# Reading a minibinder interface, swap by swap

The target is erythroid membrane-associated protein-like, from Chinchilla lanigera.

Target sequence: MEELERITKELEYRKRFIKQCLKAARGFAEDIVLDEDTAHPQLLVSEGGKHVECLSEERAVPESPGRFTFLRAVLGRNSFSSGSHYWEVDVGGSERWAVGLCSESVDRKTYFVNIHPGNGFWSINRTSHNYRALYLHCHNFSVVAPPSVVGIYLQYEQGLISFYDVKQLTVLHTFTGKFSGPLRPCFLTGFCTPGHYPGLFIRPVPPPQALVLPRAT

Starting binder: MKTKKELIEEIIELINEFFEKFDELESSMKSEEDMDKLLENNPQIQNAKAEFQFEPDNDKEAFEFLKVYSKEKLEKILDFLKEALEILKEELKK

Folding the sequences together gives this model.
Amino acid sequence: MEELERITKELEYRKRFIKQCLKAARGFAEDIVLDEDTAHPQLLVSEGGKHVECLSEERAVPESPGRFTFLRAVLGRNSFSSGSHYWEVDVGGSERWAVGLCSESVDRKTYFVNIHPGNGFWSINRTSHNYRALYLHCHNFSVVAPPSVVGIYLQYEQGLISFYDVKQLTVLHTFTGKFSGPLRPCFLTGFCTPGHYPGLFIRPVPPPQALVLPRAT
Amino acid sequence: MKTKKELIEEIIELINEFFEKFDELESSMKSEEDMDKLLENNPQIQNAKAEFQFEPDNDKEAFEFLKVYSKEKLEKILDFLKEALEILKEELKK
């Protein structure tokens, strides 16, 4: 009884702290818009640059110097070289995804691009029931429940990129490092199963004192 | 000469084994730094990992992932997986 009560109070305190962190982070909300010119030919950007899904076939798309031709990825048009920035991604309909940030300079055109900080990627992924922070090694982490909304918070000068489960009020992972040059939001949609993947949606971020209902499905 | 379908089916078998062995090797490491050093010294493992950073849930999903590749690309993938698996198995013996 005393041990259970102590653990319960510690969990309540942690959730309150994370709620305050999210409130502060939401003060730096960004209007993220997907850059269709960067999208791999199997990715369909829609909803005015707010949704991406993976198709079973490649689309006929214009050539673009910035387009991913192998990695099934797309970038936000936003580019950050300083300051604090926050956005939220609805991942609840997808069992396979990756979200985060990458350097403007990442390789878009060759095979064998490992996704990790040494190559200019800072991202987390889900593969079935596994959640990983993407380093050169695998870094699995546990979740209390499958995340439906992931909050991403860049603090450029501090060298921090934090990932939150917005609904469960937990920290999924935090990267630490030194950033140089512009960073862009990045999104990967995993395997392309026809008719099975609703994709990823960039969620509107509510003001700090109000909650916006989840995007209607 | 293998068909594209036969190549894909062989790759799927090796993908499942690769991630099983990769996870086993990583769990046996004393530190993340030791694992990073091993990976830096073994580009074959890095290349195989890069191809399959999104692990398939099942054979059908893996097939859908692989069928968009040319036969030439699939043959390259098969070669990298075989090399990576051999190195993983040798490292696990240590």
């Amino acid at each position: 009884m005393e041990e259970l009560e102590r653990i319960t109070k510690e969990l309540e305190y942690r959730k309150r702290f994370i709620k305050q962190c999210l409130k502060a982070a939401r003060g730096f909300a960004e209007d993220i818009v997907l850059d269709e010119d960067t999208a791999h030919p199997q990715l369909l950007v829609s909803e005015g640059g707010k949704h991406v899904e993976c198709l079973s076939e490649e689309r006929a798309v214009p050539e673009s110097p910035g387009r991913f031709t192998f990695l099934r990825a797309v970038l936000g048009r936003n580019s950050f070289s300083s300051g604090s920035h926050y956005w939220e991604v609805d991942v609840g309909g997808s069992e396979r995804w990756a979200v985060g940030l990458c350097s403007e300079s990442v390789d878009r055109k060759t095979y064998f691009v490992n996704i990790h900080p040494g190559n200019g990627f800072w991202s987390i992924n889900r593969t079935s029931h596994n959640y990983r922070a993407l380093y050169l090694h695998c870094h699995n982490f546990s979740v209390v429940a499958p995340p439906s909304v992931v909050g991403i918070y860049l603090q450029y000068e501090q060298g921090l990129i934090s990932f939150y489960d917005v609904k469960q009020l937990t920290v999924l992972h935090t990267f630490t490092g030194k950033f140089s040059g512009p960073l862009r939001p990045c999104f990967l949609t995993g395997f392309c199963t026809p008719g099975h993947y609703p994709g990823l949606f960039i969620r509107p971020v509510p003001p700090p004192q109000a909650l916006v209902l989840p995007r209607a499905t | 000469m293998k068909t594209k379908k036969e190549l894909i089916e062989e790759i799927i078998e090796l993908i499942n084994e690769f991630f099983e062995k990769f996870d086993e090797l990583e769990s046996s490491m004393k530190s993340e730094e030791d694992m990073d050093k091993l990976l830096e010294n073994n580009p074959q493992i890095q290349n195989a990992k890069a191809e399959f950073q999104f692990e398939p849930d099942n054979d059908k999903e893996a097939f859908e992932f692989l069928k968009v590749y040319s036969k030439e690309k699939l043959e390259k993938i098969l070669d990298f997986l075989k090399e990576a698996l051999e190195i993983l198995k040798e490292e696990l013996k240590k």

All structures and binding outcomes here are computed by a model, and none has been measured.

## Helix 3 and its neighbours

What happens when the starting binder takes Q46S and Q53D in helix 3, plus V68T in helix 4? The mutant ranks better and becomes the parent, the design that later mutants build on. S46 trades packing on target L136 for a backbone hydrogen bond with target N114. D53 leaves target I115 and N125 to form a salt bridge with R132. T68 hydrogen-bonds to target R72, which valine only grazed. Better polar pairing may explain the gain, but no swap is isolated.

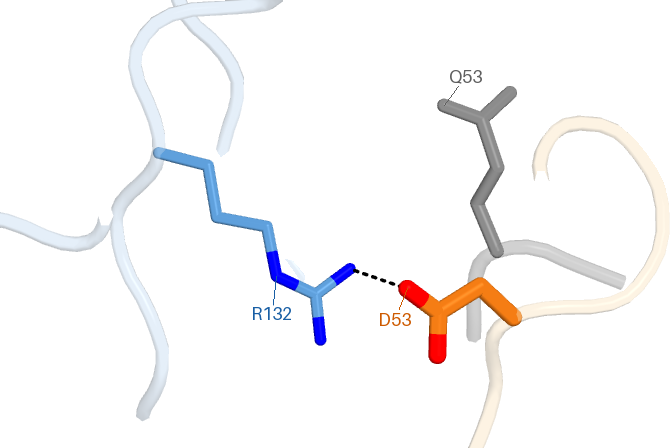
Q53D and target R132, with the old binder overlaid on the new pose: old side chain gray, new one orange, target residues blue. The close-ups each come from a single predicted structure, whose polar contacts are dashed; the discussion ignores those that don't recur across predictions.

How do K49I and E51D in helix 3 fare with F80M in helix 5? Together they are expected to hurt, so the parent stays. I49 merely brushes target C138, and M80 keeps phenylalanine's contact with target F112. The shorter D51 still reaches target F112 but loses F70, one possible cost.

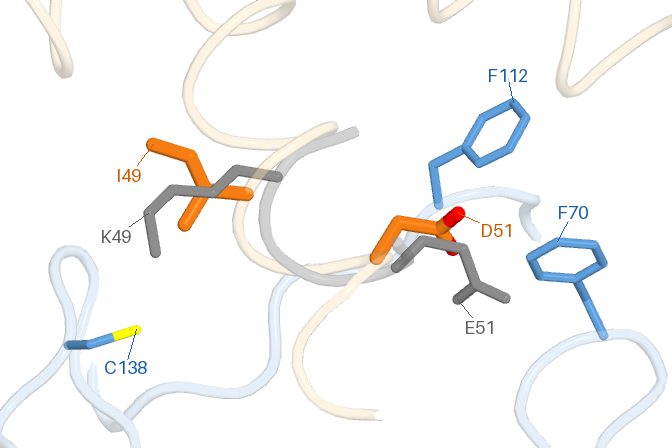
E51D and K49I with target F70, F112 and C138.

What about E61P in helix 4, with K76R and I77V in helix 5? This mutant ranks worse and is dropped, though the model cannot place it reliably. In the parent, E61 rests on target F191, K76 on Y111, and I77 on F70 and F112. Proline may disturb the helix and valine offers less surface, but both explanations are guesses.

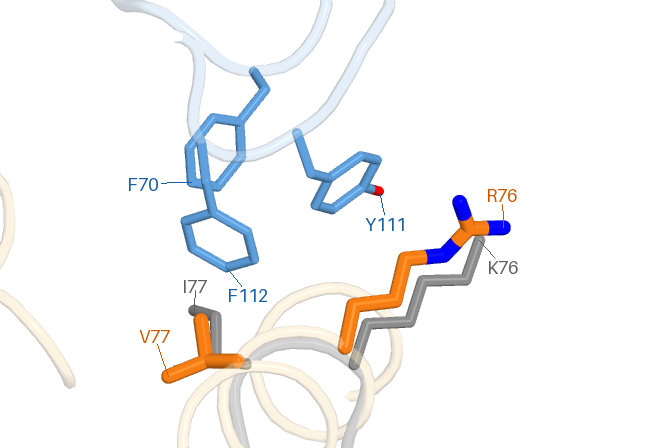
I77V and K76R with target F70, Y111 and F112.

Where do N47S, F65L and F80G lead? To a predicted loss, again with no dependable pose, and the parent stands. Its N47 hydrogen-bonds to the backbone of target F112 and N114, while its F65 and F80 lie against target F191 and F112 respectively. Every replacement is smaller, so lost reach and packing are plausible causes.

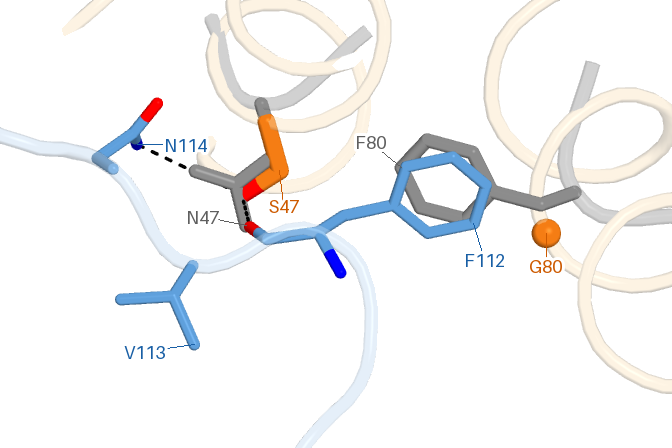
N47S and F80G with target F112, V113 and N114.

## Helices 2 to 4

What does D36E, one extra methylene in helix 2, do? It is predicted to improve binding greatly, and is carried forward. Either acid only skims target L136 and H137, so local contacts do not explain the gain. Elsewhere, binder F54 gains a backbone hydrogen bond to target R96 and binder E55 hydrogen-bonds to T127, suggesting a shift in seating.

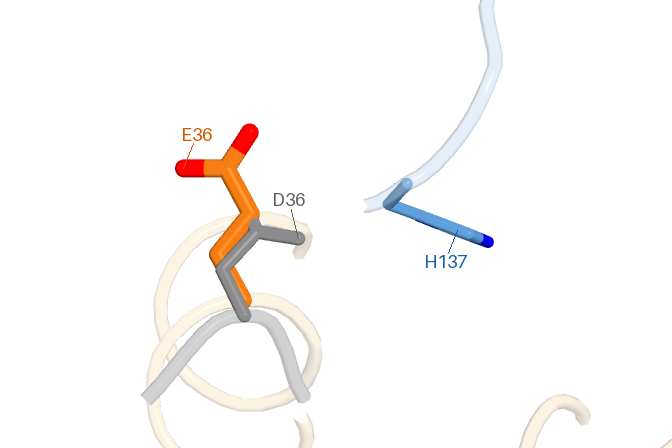
D36E with target H137.

Now suppose E36M, F54I and F65Y arrive together? The mutant ranks far worse and is set aside. M36 does pack against target L136 and H137. However, I54 loses phenylalanine's contact with target F191 and its backbone bond to R96, while Y65 keeps target F191 but gives up R96 and T193. Binder E55 also loses hydrogen bonds. Weakening this region seems to outweigh the new packing.

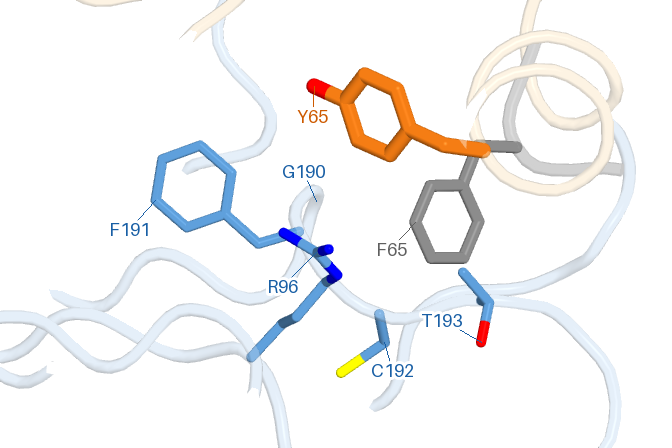
F65Y with target R96, G190, F191, C192 and T193.

How does the parent respond to E13D in helix 1, E51V and F65W? The mutant is more likely to bind, by the model, and becomes the parent. Position 13 has no lasting target contact either way. V51 keeps glutamate's contacts with target F70 and F112, and a nonpolar side chain may suit those rings better. W65 retains only target F191, as Y65 did, and several hydrogen bonds vanish elsewhere, so the source of the gain is uncertain.

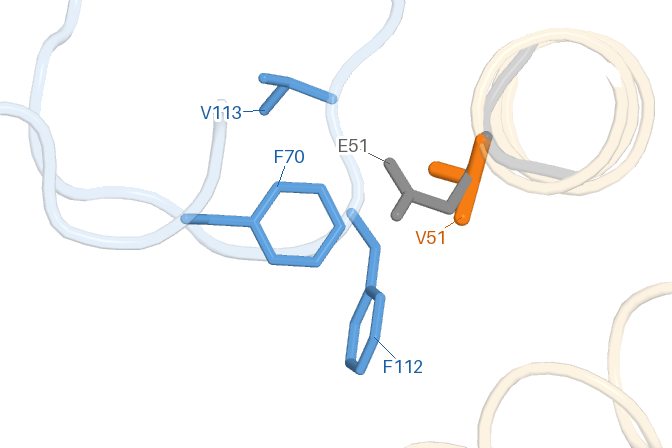
E51V with target F70, F112 and V113.

Does shortening a helix 4 acid, E61D, matter? The ranking is essentially unchanged, and E61 stays. Glutamate packs against target T193, whereas aspartate only grazes it and F191. That packing apparently contributes little.

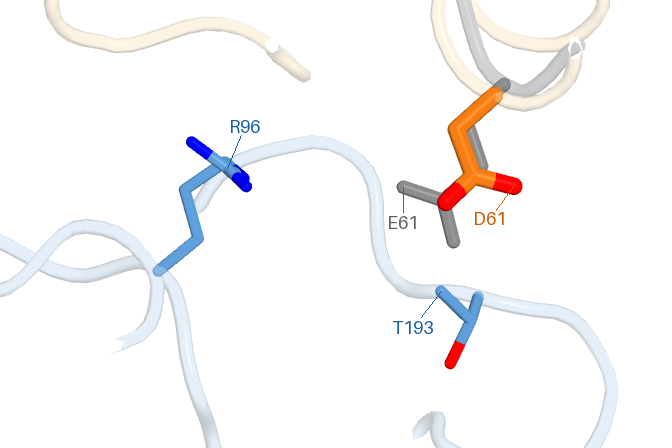
E61D with target R96 and T193.

## The aromatic contacts and the loop after helix 3

What follows from F52I, P56V and F80H? The prediction hardly moves, and the parent is kept. Position 52 makes no steady target contact before or after. In the loop, V56 loses proline's packing on target R96 and F191, while H80 touches both target Y111 and F112. Binder D53 loses its salt bridge as binder D57 gains one with target R96, so the changes may offset each other.

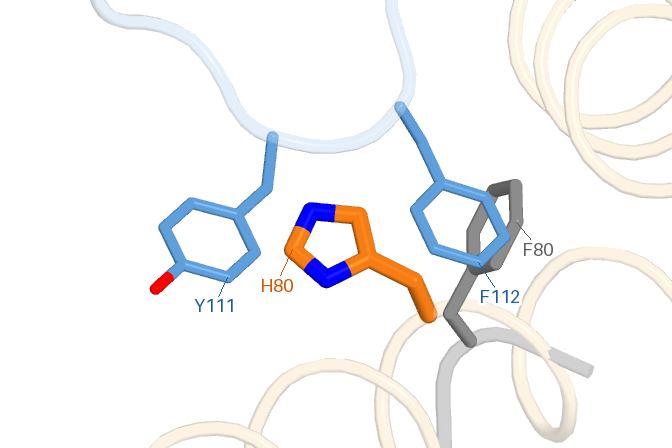
F80H with target Y111 and F112.

What does F54P do by itself at the end of helix 3? It is predicted to impair binding severely, and is discarded. The parent's F54 nestles among target R96, W97, L188, T189 and G190, but proline holds no steady contact. Losing a large ring from this partly hydrophobic site probably explains much of the loss, though proline may also distort the backbone.

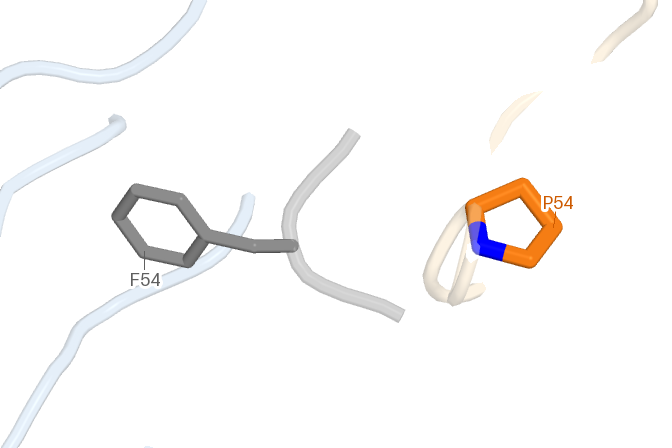
F54P, with the old binder overlaid on the new pose and no target residues drawn.

How do D53F, E55D and T68M work out? They are expected to hurt, and none is retained. F53 gives up its salt bridge with target R132 to pack on A98, I115, N125, L134 and L188. D55 takes over target R132 but loses glutamate's salt bridge to R72 and backbone bond to R96. M68 adds target Q42 to threonine's contacts with S56 and F191. The extra packing seemingly fails to repay the rearranged polar pairs.

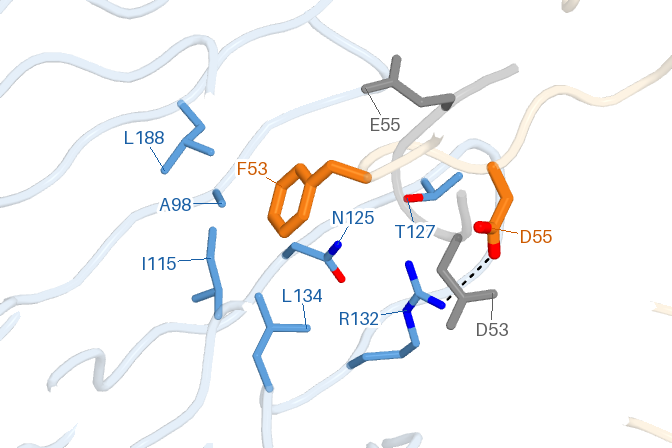
D53F and E55D with target A98, I115, N125, T127, R132, L134 and L188, the old binder overlaid on the new pose.

What if K76F puts a ring on helix 5? The mutant ranks worse, so lysine stays. F76 adds target Y111 to lysine's contact with F112, but binder N47 loses target V113 and binder E64 loses target F191. The ring may unsettle the wider fit, although the contacts give no firm cause.

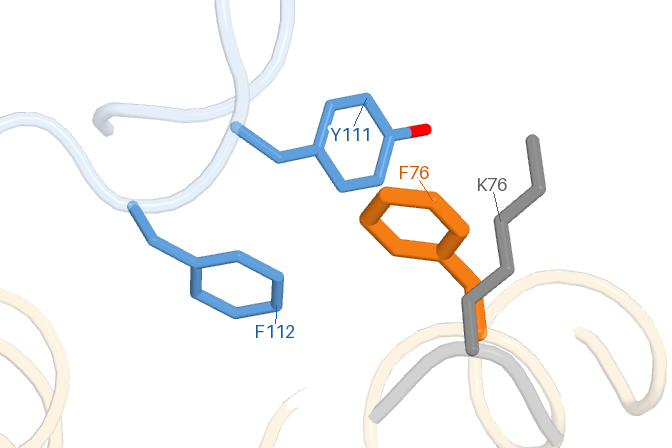
K76F with target Y111 and F112.

And L39F combined with F54M and P56L? The result is a predicted loss, leaving the parent in place. F39 meets target L136 and H137 just as leucine does. M54 abandons phenylalanine's site for target L134, and L56 only brushes target R96 and F191, where proline packed. Position 54 is the likeliest cause, given what F54P does alone.

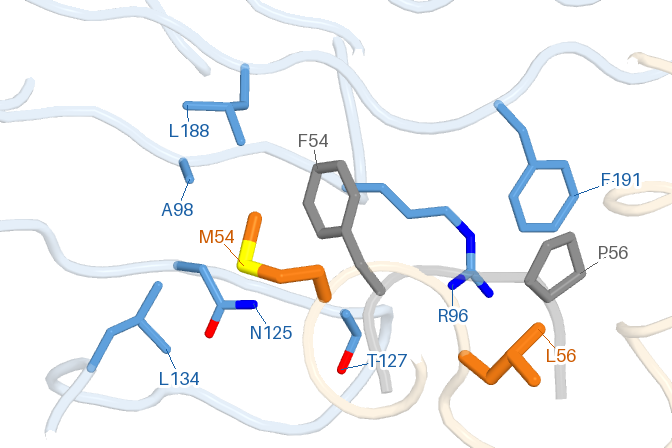
F54M and P56L with target R96, A98, N125, T127, L134, L188 and F191.

## Helices 5 and 2

What does F80H do without companions? It ranks about level with the parent and is not adopted. Histidine keeps phenylalanine's contact with target F112 and adds Y111, suggesting that either ring serves here.

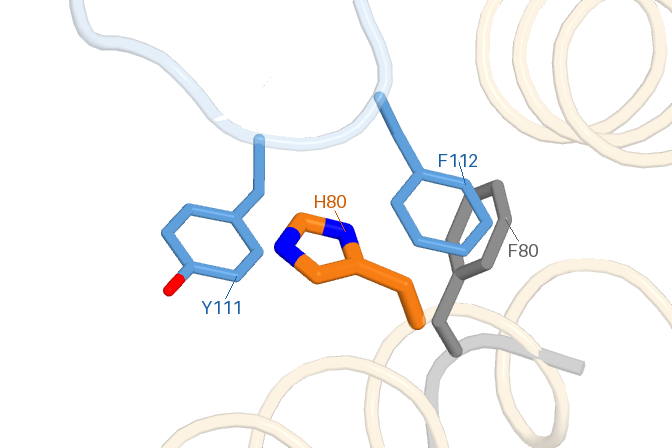
F80H with target Y111 and F112.

How does the polar swap L39N fare in helix 2? The mutant is less likely to bind, by the model, and L39 stays. Asparagine keeps target L136 but loses H137, and binder E26 and E32 lose their hydrogen bonds to that histidine. Leucine's nonpolar bulk may steady the whole cluster.

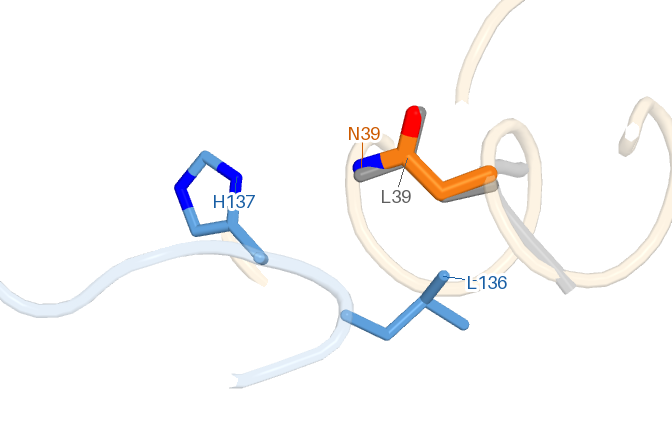
L39N with target L136 and H137.

## The assembled interface

The best design carries E13D, D36E, Q46S, E51V, Q53D, F65W and V68T. It ranks far better than the start, with a confidently predicted interface.

Final binder: MKTKKELIEEIIDLINEFFEKFDELESSMKSEEDMEKLLENNPQISNAKAVFDFEPDNDKEAFEWLKTYSKEKLEKILDFLKEALEILKEELKK

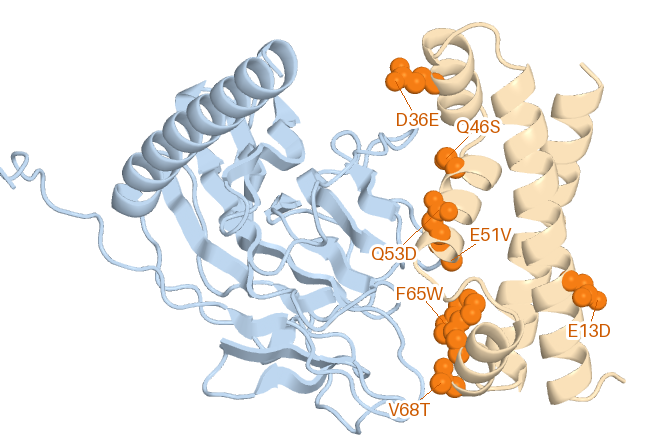
The whole final complex, target pale blue and binder pale orange, with side chains that differ from the start as orange spheres.

The predictions favor phenylalanine at binder position 54, beside target W97 and L188, and leucine at 39, against target L136 and H137. They strongly prefer glutamate to aspartate at 36, for unclear reasons. Evidence from combined swaps supports acids at 53 and 55 facing target R132 and R72, and tryptophan at 65 with threonine at 68 against target F191. Around target F112, it supports N47 for backbone hydrogen bonds, with V51 and I77 for packing. Position 80 accepts phenylalanine or histidine, and 61 either acid.

The predictions argue against replacing F54, putting asparagine at 39 or phenylalanine at 76, and adding hydrophobic bulk simply because it touches more of the target.